# Nanobody variants against the electron transport complex subunit RsxG

Target, RsxG from Gammaproteobacteria (possibly a single domain): AYLATKNGEPTAIAIESIAPDGYNGEIKVITGIDNQGNILGTRVLSHQETPGLGDKIDLRVTDWILSFTGKQVTENNWNSWKVRKDGGDFDQFTGATITPRAVVKVVRNTV

Starting nanobody (VHH): EVQLVESGGGVVQPGGSLRLSCVASRITVSRTIMAWYRQTPGNQRDWLATIFRPGVTFYADSVKGRFTVSRDNAKNTVYLQMNSLRPEDTALYYCRDLVNDYWGQGTLVTVSS

Predicted starting complex, target first:
């Protein structure tokens, strides 16, 4: 984990986290957040998800991972941090729900 | 309504230890970002330590190695363990929910002989 400070107070942090429940194994992500918990960005660092299905979490494949930027997890919106199939606000992929579900969950629990 | 209630402050000799508690209601401490601050008269509140949702912690240089922030999710409580206390640690100590922007009322720590 990495911390940026200004005047002795944190301004941003980058946290690496692992979603253990990807379809084909662990998915490693890094998420940047500001000192109010707003997401500055999220990136997948590694995964073994299936090409054409779950690999859409990778920015090299689609821009889906950019959908976290500018969002915040609060007490009021906690339950919306799910894929649409589960009643939340984030898209799953055609034919692949497990992978985006795992990433949404790890980001919610990190930030 | 969200409430954060600090306790555990008191008078302690230099070199001593105290453990502060911050009990939260109507929010879940494991679902937010909690921090400790302190304030001396006539000064701004100084950041001391933060605990993020996965349990990752960060500390201000002035307290690193002496203070430890931790959390008990079952009791919905955040702690600040303060060791090797010095007279300059005398202050009013606050917990804060950074995401939802709530502050506790503070607990006074006095370090004196």
């Amino acid at each position: 984990a990495y911390l940026a400070t200004k005047n002795g107070e944190p301004t941003a942090i980058a946290i690496e986290s692992i979603a253990p429940d990807g379809y084909n194994g662990e998915i490693k992500v890094i998420t940047g957040i500001d000192n109010q918990g707003n997401i500055l960005g999220t990136r997948v660092l590694s995964h073994q998800e299936t090409p054409g299905l779950g690999d859409k979490i990778d920015l090299r494949v689609t821009d889906w991972i950019l959908s976290f930027t500018g969002k915040q997890v609060t007490e009021n919106n906690w339950n919306s941090w799910k894929v649409r199939k589960d009643g939340g606000d984030f898209d799953q992929f055609t034919g692949a729900t497990i992978t985006p579900r795992a990433v949404v969950k790890v980001v919610r629990n990190t930030v | 309504e969200v409430q954060l209630v600090e306790s555990g402050g008191g008078v302690v000799q230099p070199g001593g230890s105290l453990r502060l508690s911050c009990v939260a209601s109507r929010i879940t401490v494991s679902r937010t970002i909690m921090a400790w601050y302190r304030q001396t008269p006539g000064n701004q509140r100084d950041w001391l330590a933060t605990i993020f949702r996965p349990g990752v912690t960060f500390y201000a240089d002035s307290v690193k190695g002496r203070f430890t922030v931790s959390r008990d999710n079952a009791k919905n409580t955040v702690y600040l363990q303060m060791n090797s206390l010095r007279p300059e640690d005398t202050a009013l100590y606050y917990c804060r929910d950074l995401v939802n922007d709530y502050w506790g009322q503070g607990t006074l720590v006095t370090v004196s002989s």

The site combined target strands, including L3, E9, P10, I13, I15 and I33, with nearby loops and the helical residue T110. In the starting nanobody, CDR2 residues F52, P54 and F58 covered the largely nonpolar patch around target I13, while R53 hydrogen-bonded to the backbone of target V73 and V111. Framework residues Y37 and W47 met target E9, and CDR1 and CDR3 reached the loop spanning target Q72 to W78.

All structures and binding outcomes here were computed, not measured. Numbering is sequential along each chain and follows no antibody scheme. Every edit was made to the nanobody, and each variant was built from the running best and compared with it.

## 1. R26H, F52G and L98T

With R26H, F52G and L98T, predicted binding dropped. No reliable pose emerged, and the starting design remained the running best. Binder F52 had rested on target I13 and I33, whereas R26 only grazed target E75 and L98 only grazed N35 and Q36. Losing the aromatic ring was the likeliest cause, since glycine has no side chain to cover a nonpolar patch.

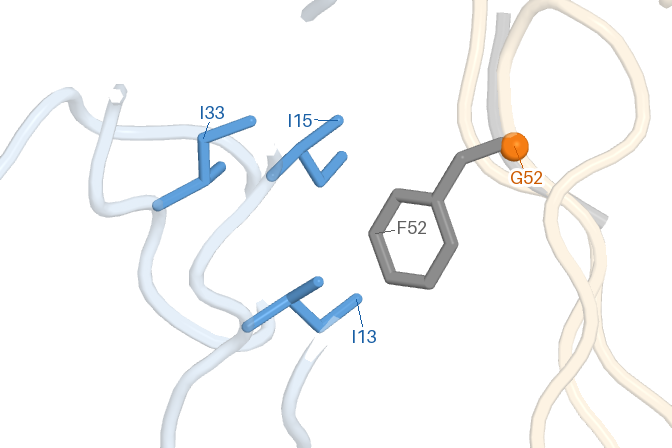
F52G near target I13, I15 and I33, with the old side chain gray, the new one orange and target residues blue. Each close-up shows one of several predicted models, with close polar atoms joined by dashes; only those that persist from model to model count as bonds in the text.

## 2. R31M and F52Y

The R31M, F52Y variant was predicted to be the stronger binder and became the running best. M31 kept the arginine's contact with target W78 and also lay against E75. Y52 stayed on target I13 but left I33, and binder W47 gained target L3. Flexible methionine and a retained ring plausibly suited these surfaces, though neither edit was tested alone.

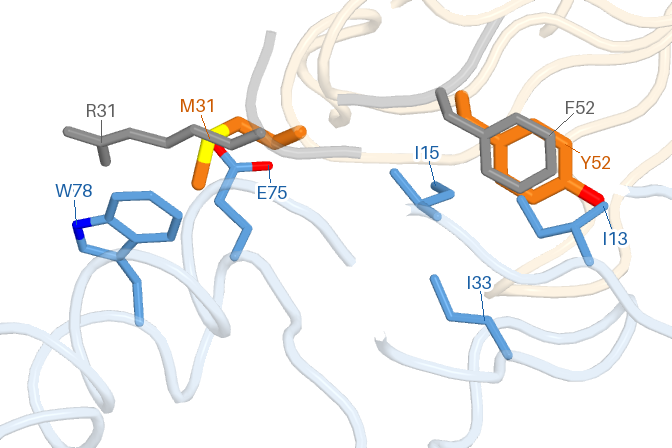
F52Y and R31M with target I13, I15, I33, E75 and W78.

## 3. M31D and Y52R

M31D with Y52R gave a far weaker predicted binder, which had no dependable pose and was set aside. Aspartate would bring a negative charge to where M31 had touched target E75, and arginine would replace the ring on target I13 with a charged group that is costly to bury. Either could have been responsible.

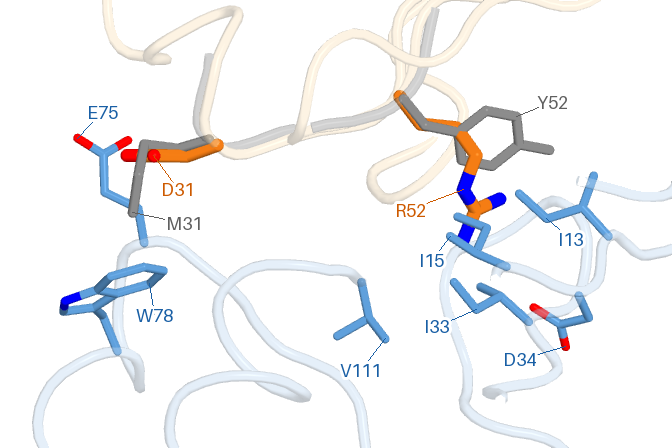
Y52R and M31D, laid onto the earlier design's pose, with target I13, I15, I33, D34, E75, W78 and V111.

## 4. T28V and R53G

Next to the running best, the T28V, R53G variant was expected to bind far worse. It could not be placed with confidence and was not kept. Valine lacks the hydroxyl with which T28 had bonded to target E75. Glycine removed the R53 side chain, which had lain on target V111 and probably supplied the hydrogen bonds to the R108 and V111 backbone.

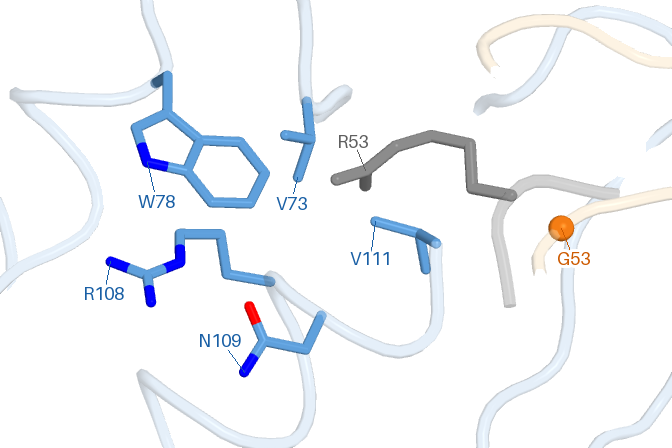
R53G with target V73, W78, R108, N109 and V111.

## 5. F58A and V99P

With F58A and V99P, predicted affinity increased, and both edits were carried forward. F58 had spread over target A1, Y2, L3 and I13; A58 touched only L3, while binder V56 gained target I15. P99 settled against target Q36, which valine had only brushed. Proline may have stiffened CDR3, and the smaller residue 58 may have let CDR2 sit differently.

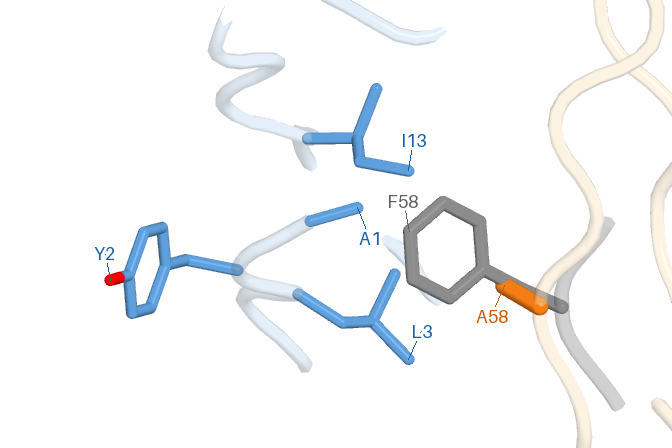
F58A with target A1, Y2, L3 and I13.

## 6. R96S and P99A

R96S and P99A left computed binding about the same, so the running best stood. S96 gave up the arginine's salt bridge to target E9, A99 kept the contact with target Q36, and binder R53 lost its bond to the target R108 backbone. The salt bridge appeared dispensable in this combination.

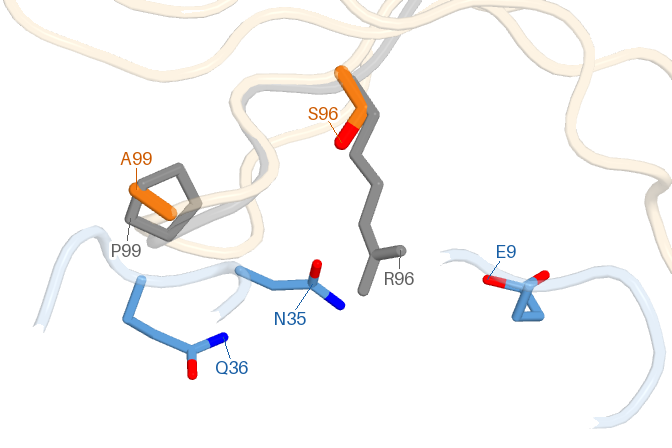
P99A and R96S with target E9, N35 and Q36.

## 7. I33Y, L98Y and P99A

With I33Y, L98Y and P99A, modelled binding fell, and the edits were discarded. Binder I33 had skimmed target D34, N35 and G37; Y33 pressed against target I33, N35, Q36 and G37. Y98 kept the contact with target N35, added P10 and hydrogen-bonded to E9. However, A99 lost target Q36 and Y52 lost target I33, suggesting that the added rings displaced existing contacts.

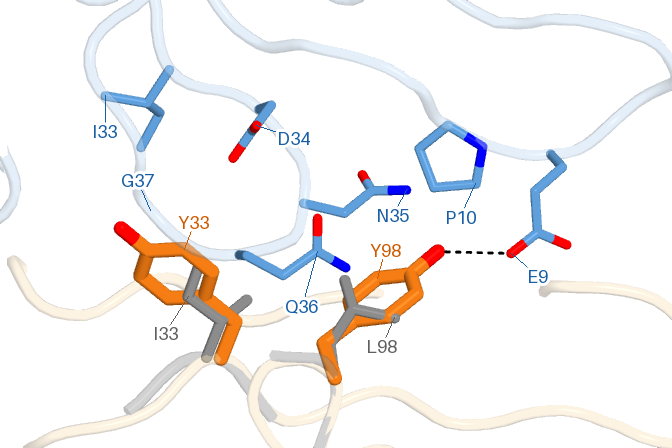
I33Y and L98Y with target E9, P10, I33, D34, N35, Q36 and G37.

## 8. I33S and R53W

The I33S, R53W variant was by far the weaker binder in the prediction, lacked a credible pose and was dropped. Serine shrank a side chain that lightly touched the loop around target N35. Tryptophan, rigid and bulky, probably could not reproduce the arginine's hydrogen bonds to the backbone of target R108 and V111.

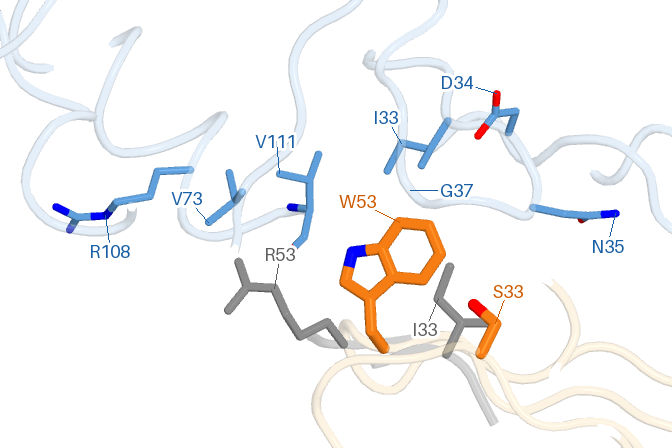
R53W and I33S with target I33, D34, N35, G37, V73, R108 and V111.

## 9. R53Y and Y59I

R53Y with Y59I made a much weaker predicted binder, with no well-defined pose, and was not retained. Binder Y59 had made no lasting target contact, so suspicion fell on position 53. Together with the glycine and tryptophan variants, this suggested that the target backbone near V111 favored a long, positively charged hydrogen-bond donor.

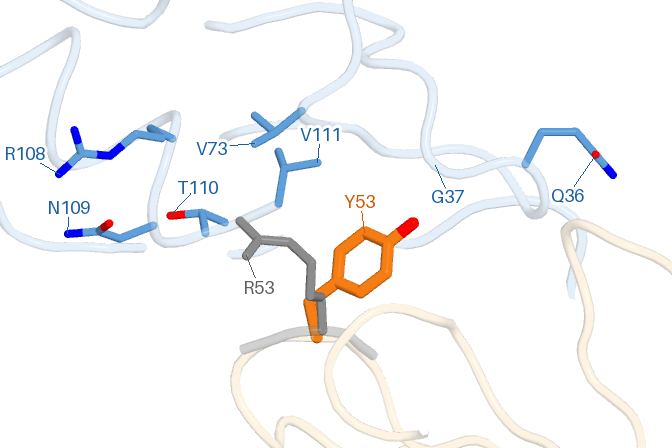
R53Y with target Q36, G37, V73, R108, N109, T110 and V111.

## 10. T50V, Y52W and R53K

The T50V, Y52W, R53K variant was predicted to bind better and became the running best. W52 extended the tyrosine's coverage of target I13 and I33 to A12, D34 and N35. K53, still long and cationic, kept the packing and backbone bond at target V111 and exchanged R108 for V73. V50 lost the threonine's slight touch on target P10, while binder I33 settled onto target N35. The broader ring may have helped, but its contribution was not isolated.

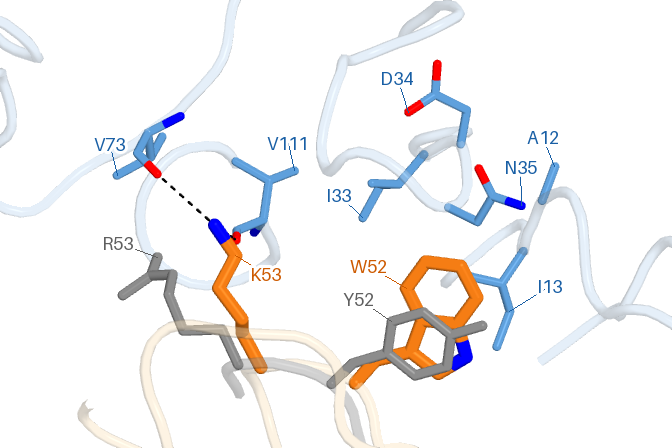
Y52W and R53K with target A12, I13, I33, D34, N35, V73 and V111.

## 11. I33Q and L98W

With I33Q and L98W, expected affinity decreased sharply, and neither edit was kept. Q33 left target N35 and only grazed G37. W98 added target P10 to the leucine's contact with N35, but binder K53 no longer lay on target V111. As in variant 7, longer or bulkier side chains seemed to fit poorly around target N35.

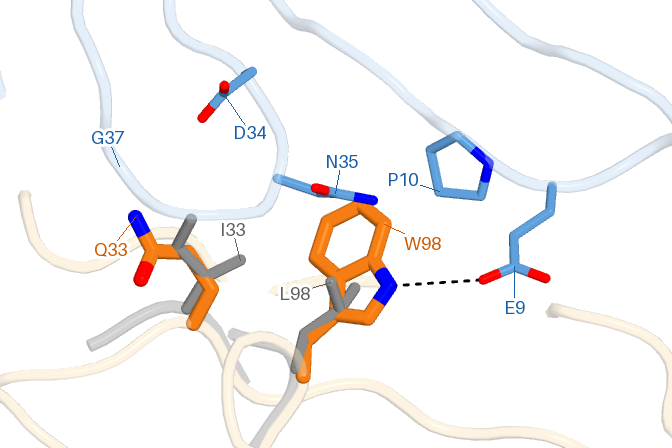
L98W and I33Q with target E9, P10, D34, N35 and G37.

## 12. W52M and V56R

W52M and V56R produced a large decrease in computed binding and no trustworthy pose, leaving the running best unchanged. Methionine probably could not replace the flat ring that had stretched from target I13 to N35. Arginine also introduced a charge where V56 had met the nonpolar target I15.

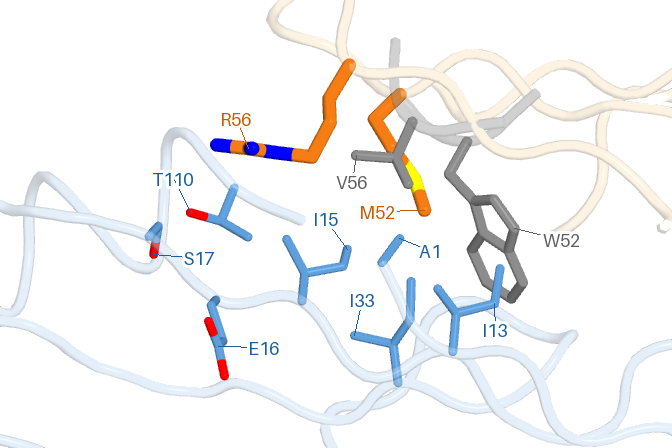
W52M and V56R with target A1, I13, I15, E16, S17, I33 and T110.

## 13. M31I and P99L

With M31I and P99L, predicted binding dropped steeply; the pose was uncertain and the variant was discarded. M31 had lain against target E75, and P99 against target Q36. Both replacements were nonpolar, so shape may have mattered: isoleucine branches near the backbone, and leucine is bulkier than proline and lacks its constraint.

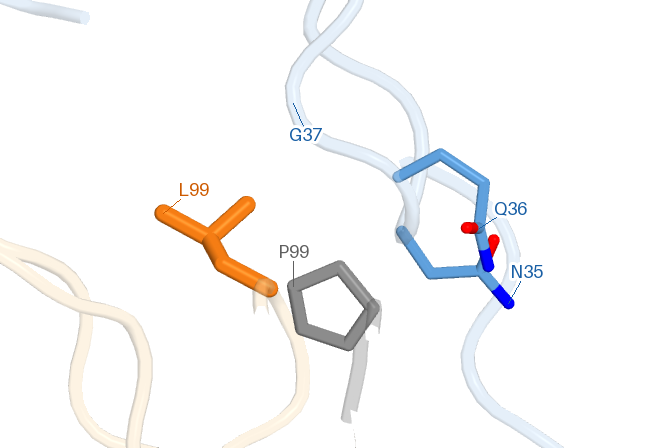
P99L with target N35, Q36 and G37.

## 14. M31E and P99V

The M31E, P99V variant was predicted to be the weaker binder and was not carried forward. E31 still touched target E75, but now set two negative charges side by side, a likely source of repulsion. V99 retained target Q36, while binder K53 lost its packing on target V111 and L98 lost target N35.

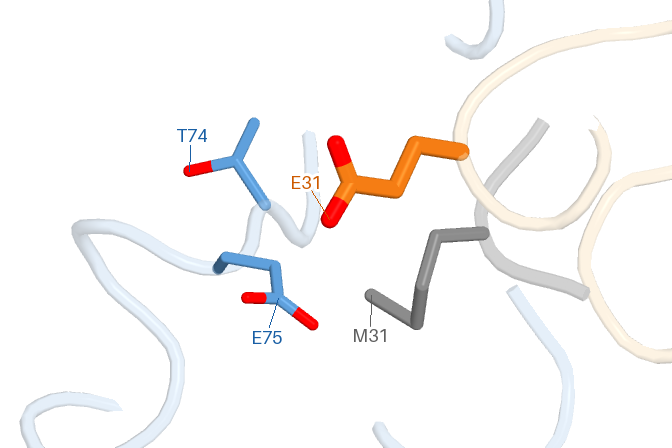
M31E with target T74 and E75.

## 15. I33S and P99D

I33S with P99D yielded a far weaker modelled binder that found no convincing pose and was dropped. Serine removed most of the side chain resting on target N35, and aspartate replaced the proline against target Q36 with a charged group. Both I33S variants had fared badly, although each carried a second drastic edit.

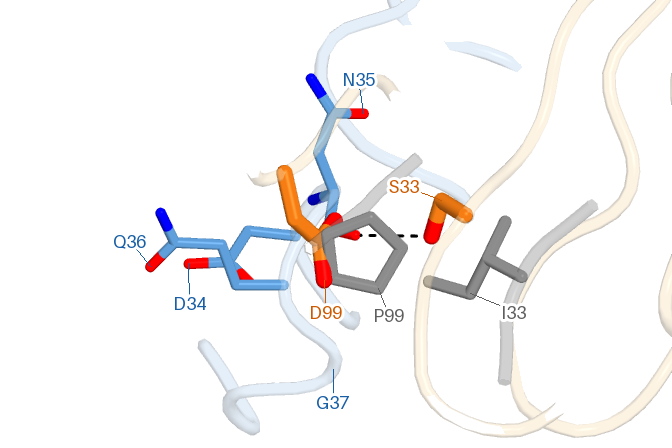
P99D and I33S with target D34, N35, Q36 and G37.

## 16. M31N and V56M

Relative to the running best, the M31N, V56M variant was expected to bind worse, and it was set aside. N31 kept the contact with target E75 and added a hydrogen bond to it, while M56 stayed on target I15. These contacts did not explain the decline.

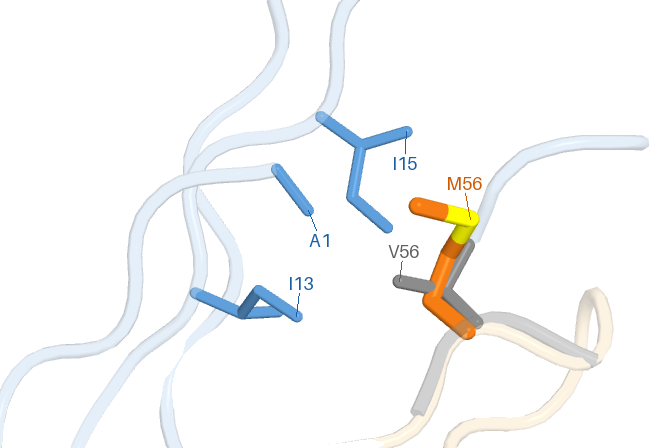
V56M with target A1, I13 and I15.

## 17. I33T and W52Y

With I33T and W52Y, predicted affinity increased, giving a new running best. T33, branched like isoleucine, stayed against target N35 and added a hydrogen bond to its backbone. Y52 retained target I13, I33 and N35, exchanged packing on A12 and D34 for L3, and hydrogen-bonded to N35 and the A12 backbone. Binder P54 gained target I33 and V111, and V56 gained I13, although M31 left target E75 and K53 stopped packing on V111. The two hydroxyls plausibly satisfied polar groups bordering the nonpolar patch.

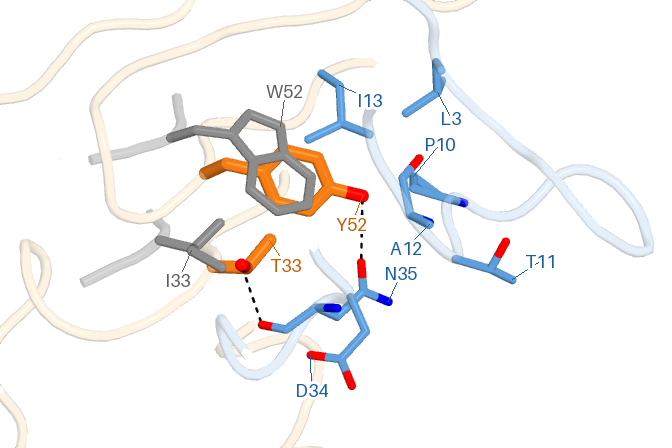
W52Y and I33T with target L3, P10, T11, A12, I13, D34 and N35.

## 18. A58S and R96S

A58S and R96S decreased computed binding and were not kept. S58 still touched target L3, but S96 lacked the salt bridge to target E9, and binder L98 lost target N35. Because R96S had been tolerated in variant 6, the cause may have been the polar serine beside target L3, or a greater need for the salt bridge in this background.

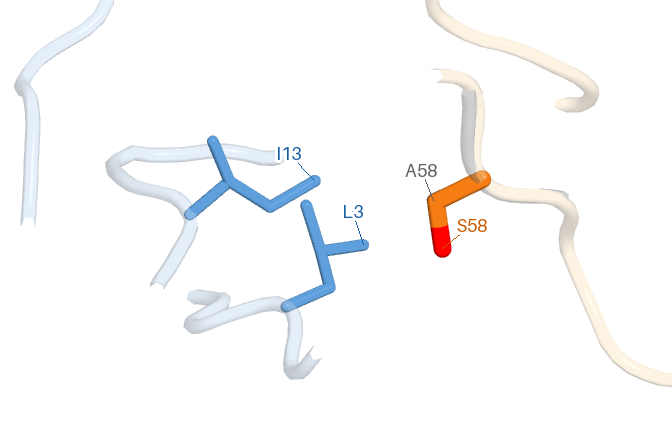
A58S with target L3 and I13.

## 19. Y52R and T57V

With Y52R and T57V, predicted binding fell sharply, and the running best stood. The pose shifted, and R52 retained only target I33 from the tyrosine's contacts. Position 57 went from brushing target I13 to brushing A1. Binder T33 lost both its interactions with target N35, and K53 traded the backbone of target V73 for that of N109. The ring at position 52 had probably held its neighbors in register.

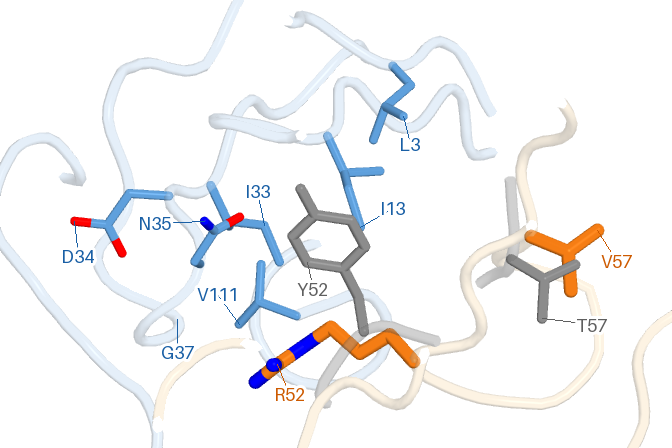
Y52R and T57V with target L3, I13, I33, D34, N35, G37 and V111.

## The best design and what the predictions favored

Variant 17 was the best design overall: EVQLVESGGGVVQPGGSLRLSCVASRITVSMTTMAWYRQTPGNQRDWLAVIYKPGVTAYADSVKGRFTVSRDNAKNTVYLQMNSLRPEDTALYYCRDLPNDYWGQGTLVTVSS

It differed from the start by R31M, I33T, T50V, F52Y, R53K, F58A and V99P, and was predicted to bind far better, with a confidently modelled interface.

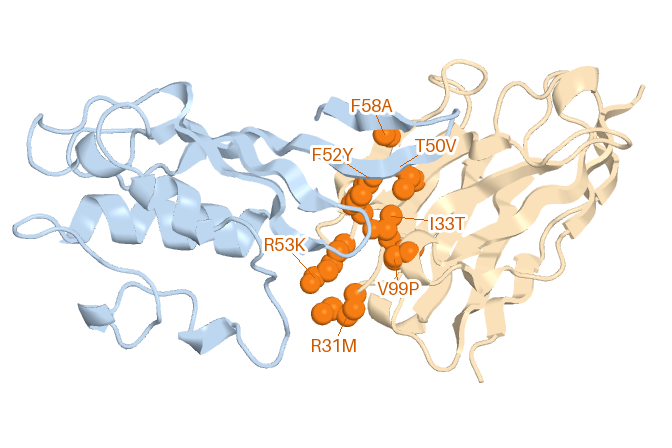
The whole final complex, with the target pale blue, the binder pale orange and side chains that differ from the start as orange spheres.

The predictions favored a CDR2-centered interface with an aromatic residue at binder position 52 covering target I13 and I33. Tyrosine, paired with T33, also supplied hydrogen bonds to target A12 and N35. Position 53 appeared to need lysine or arginine to reach the target backbone around V73 and V111. Compact nonpolar residues completed the patch: V50 on target P10, P54 on I33, T110 and V111, V56 on I13 and I15, and A58 on L3.

Around target N35 and Q36, the favored binder residues were a β-branched threonine or isoleucine at 33, leucine at 98 and proline at 99, where alanine was tolerated once. Framework W47 covered target L3 and P10, while Y37 and R96 engaged target E9, although the value of the R96 salt bridge remained uncertain.

The predictions disfavored variants with a nonaromatic residue at 52, glycine or a ring at 53, bulky groups at 33 and 98, or an acidic residue at 31 near target E75. Since edits were always combined, these preferences were inferences, and extra contacts alone did not ensure better predicted binding.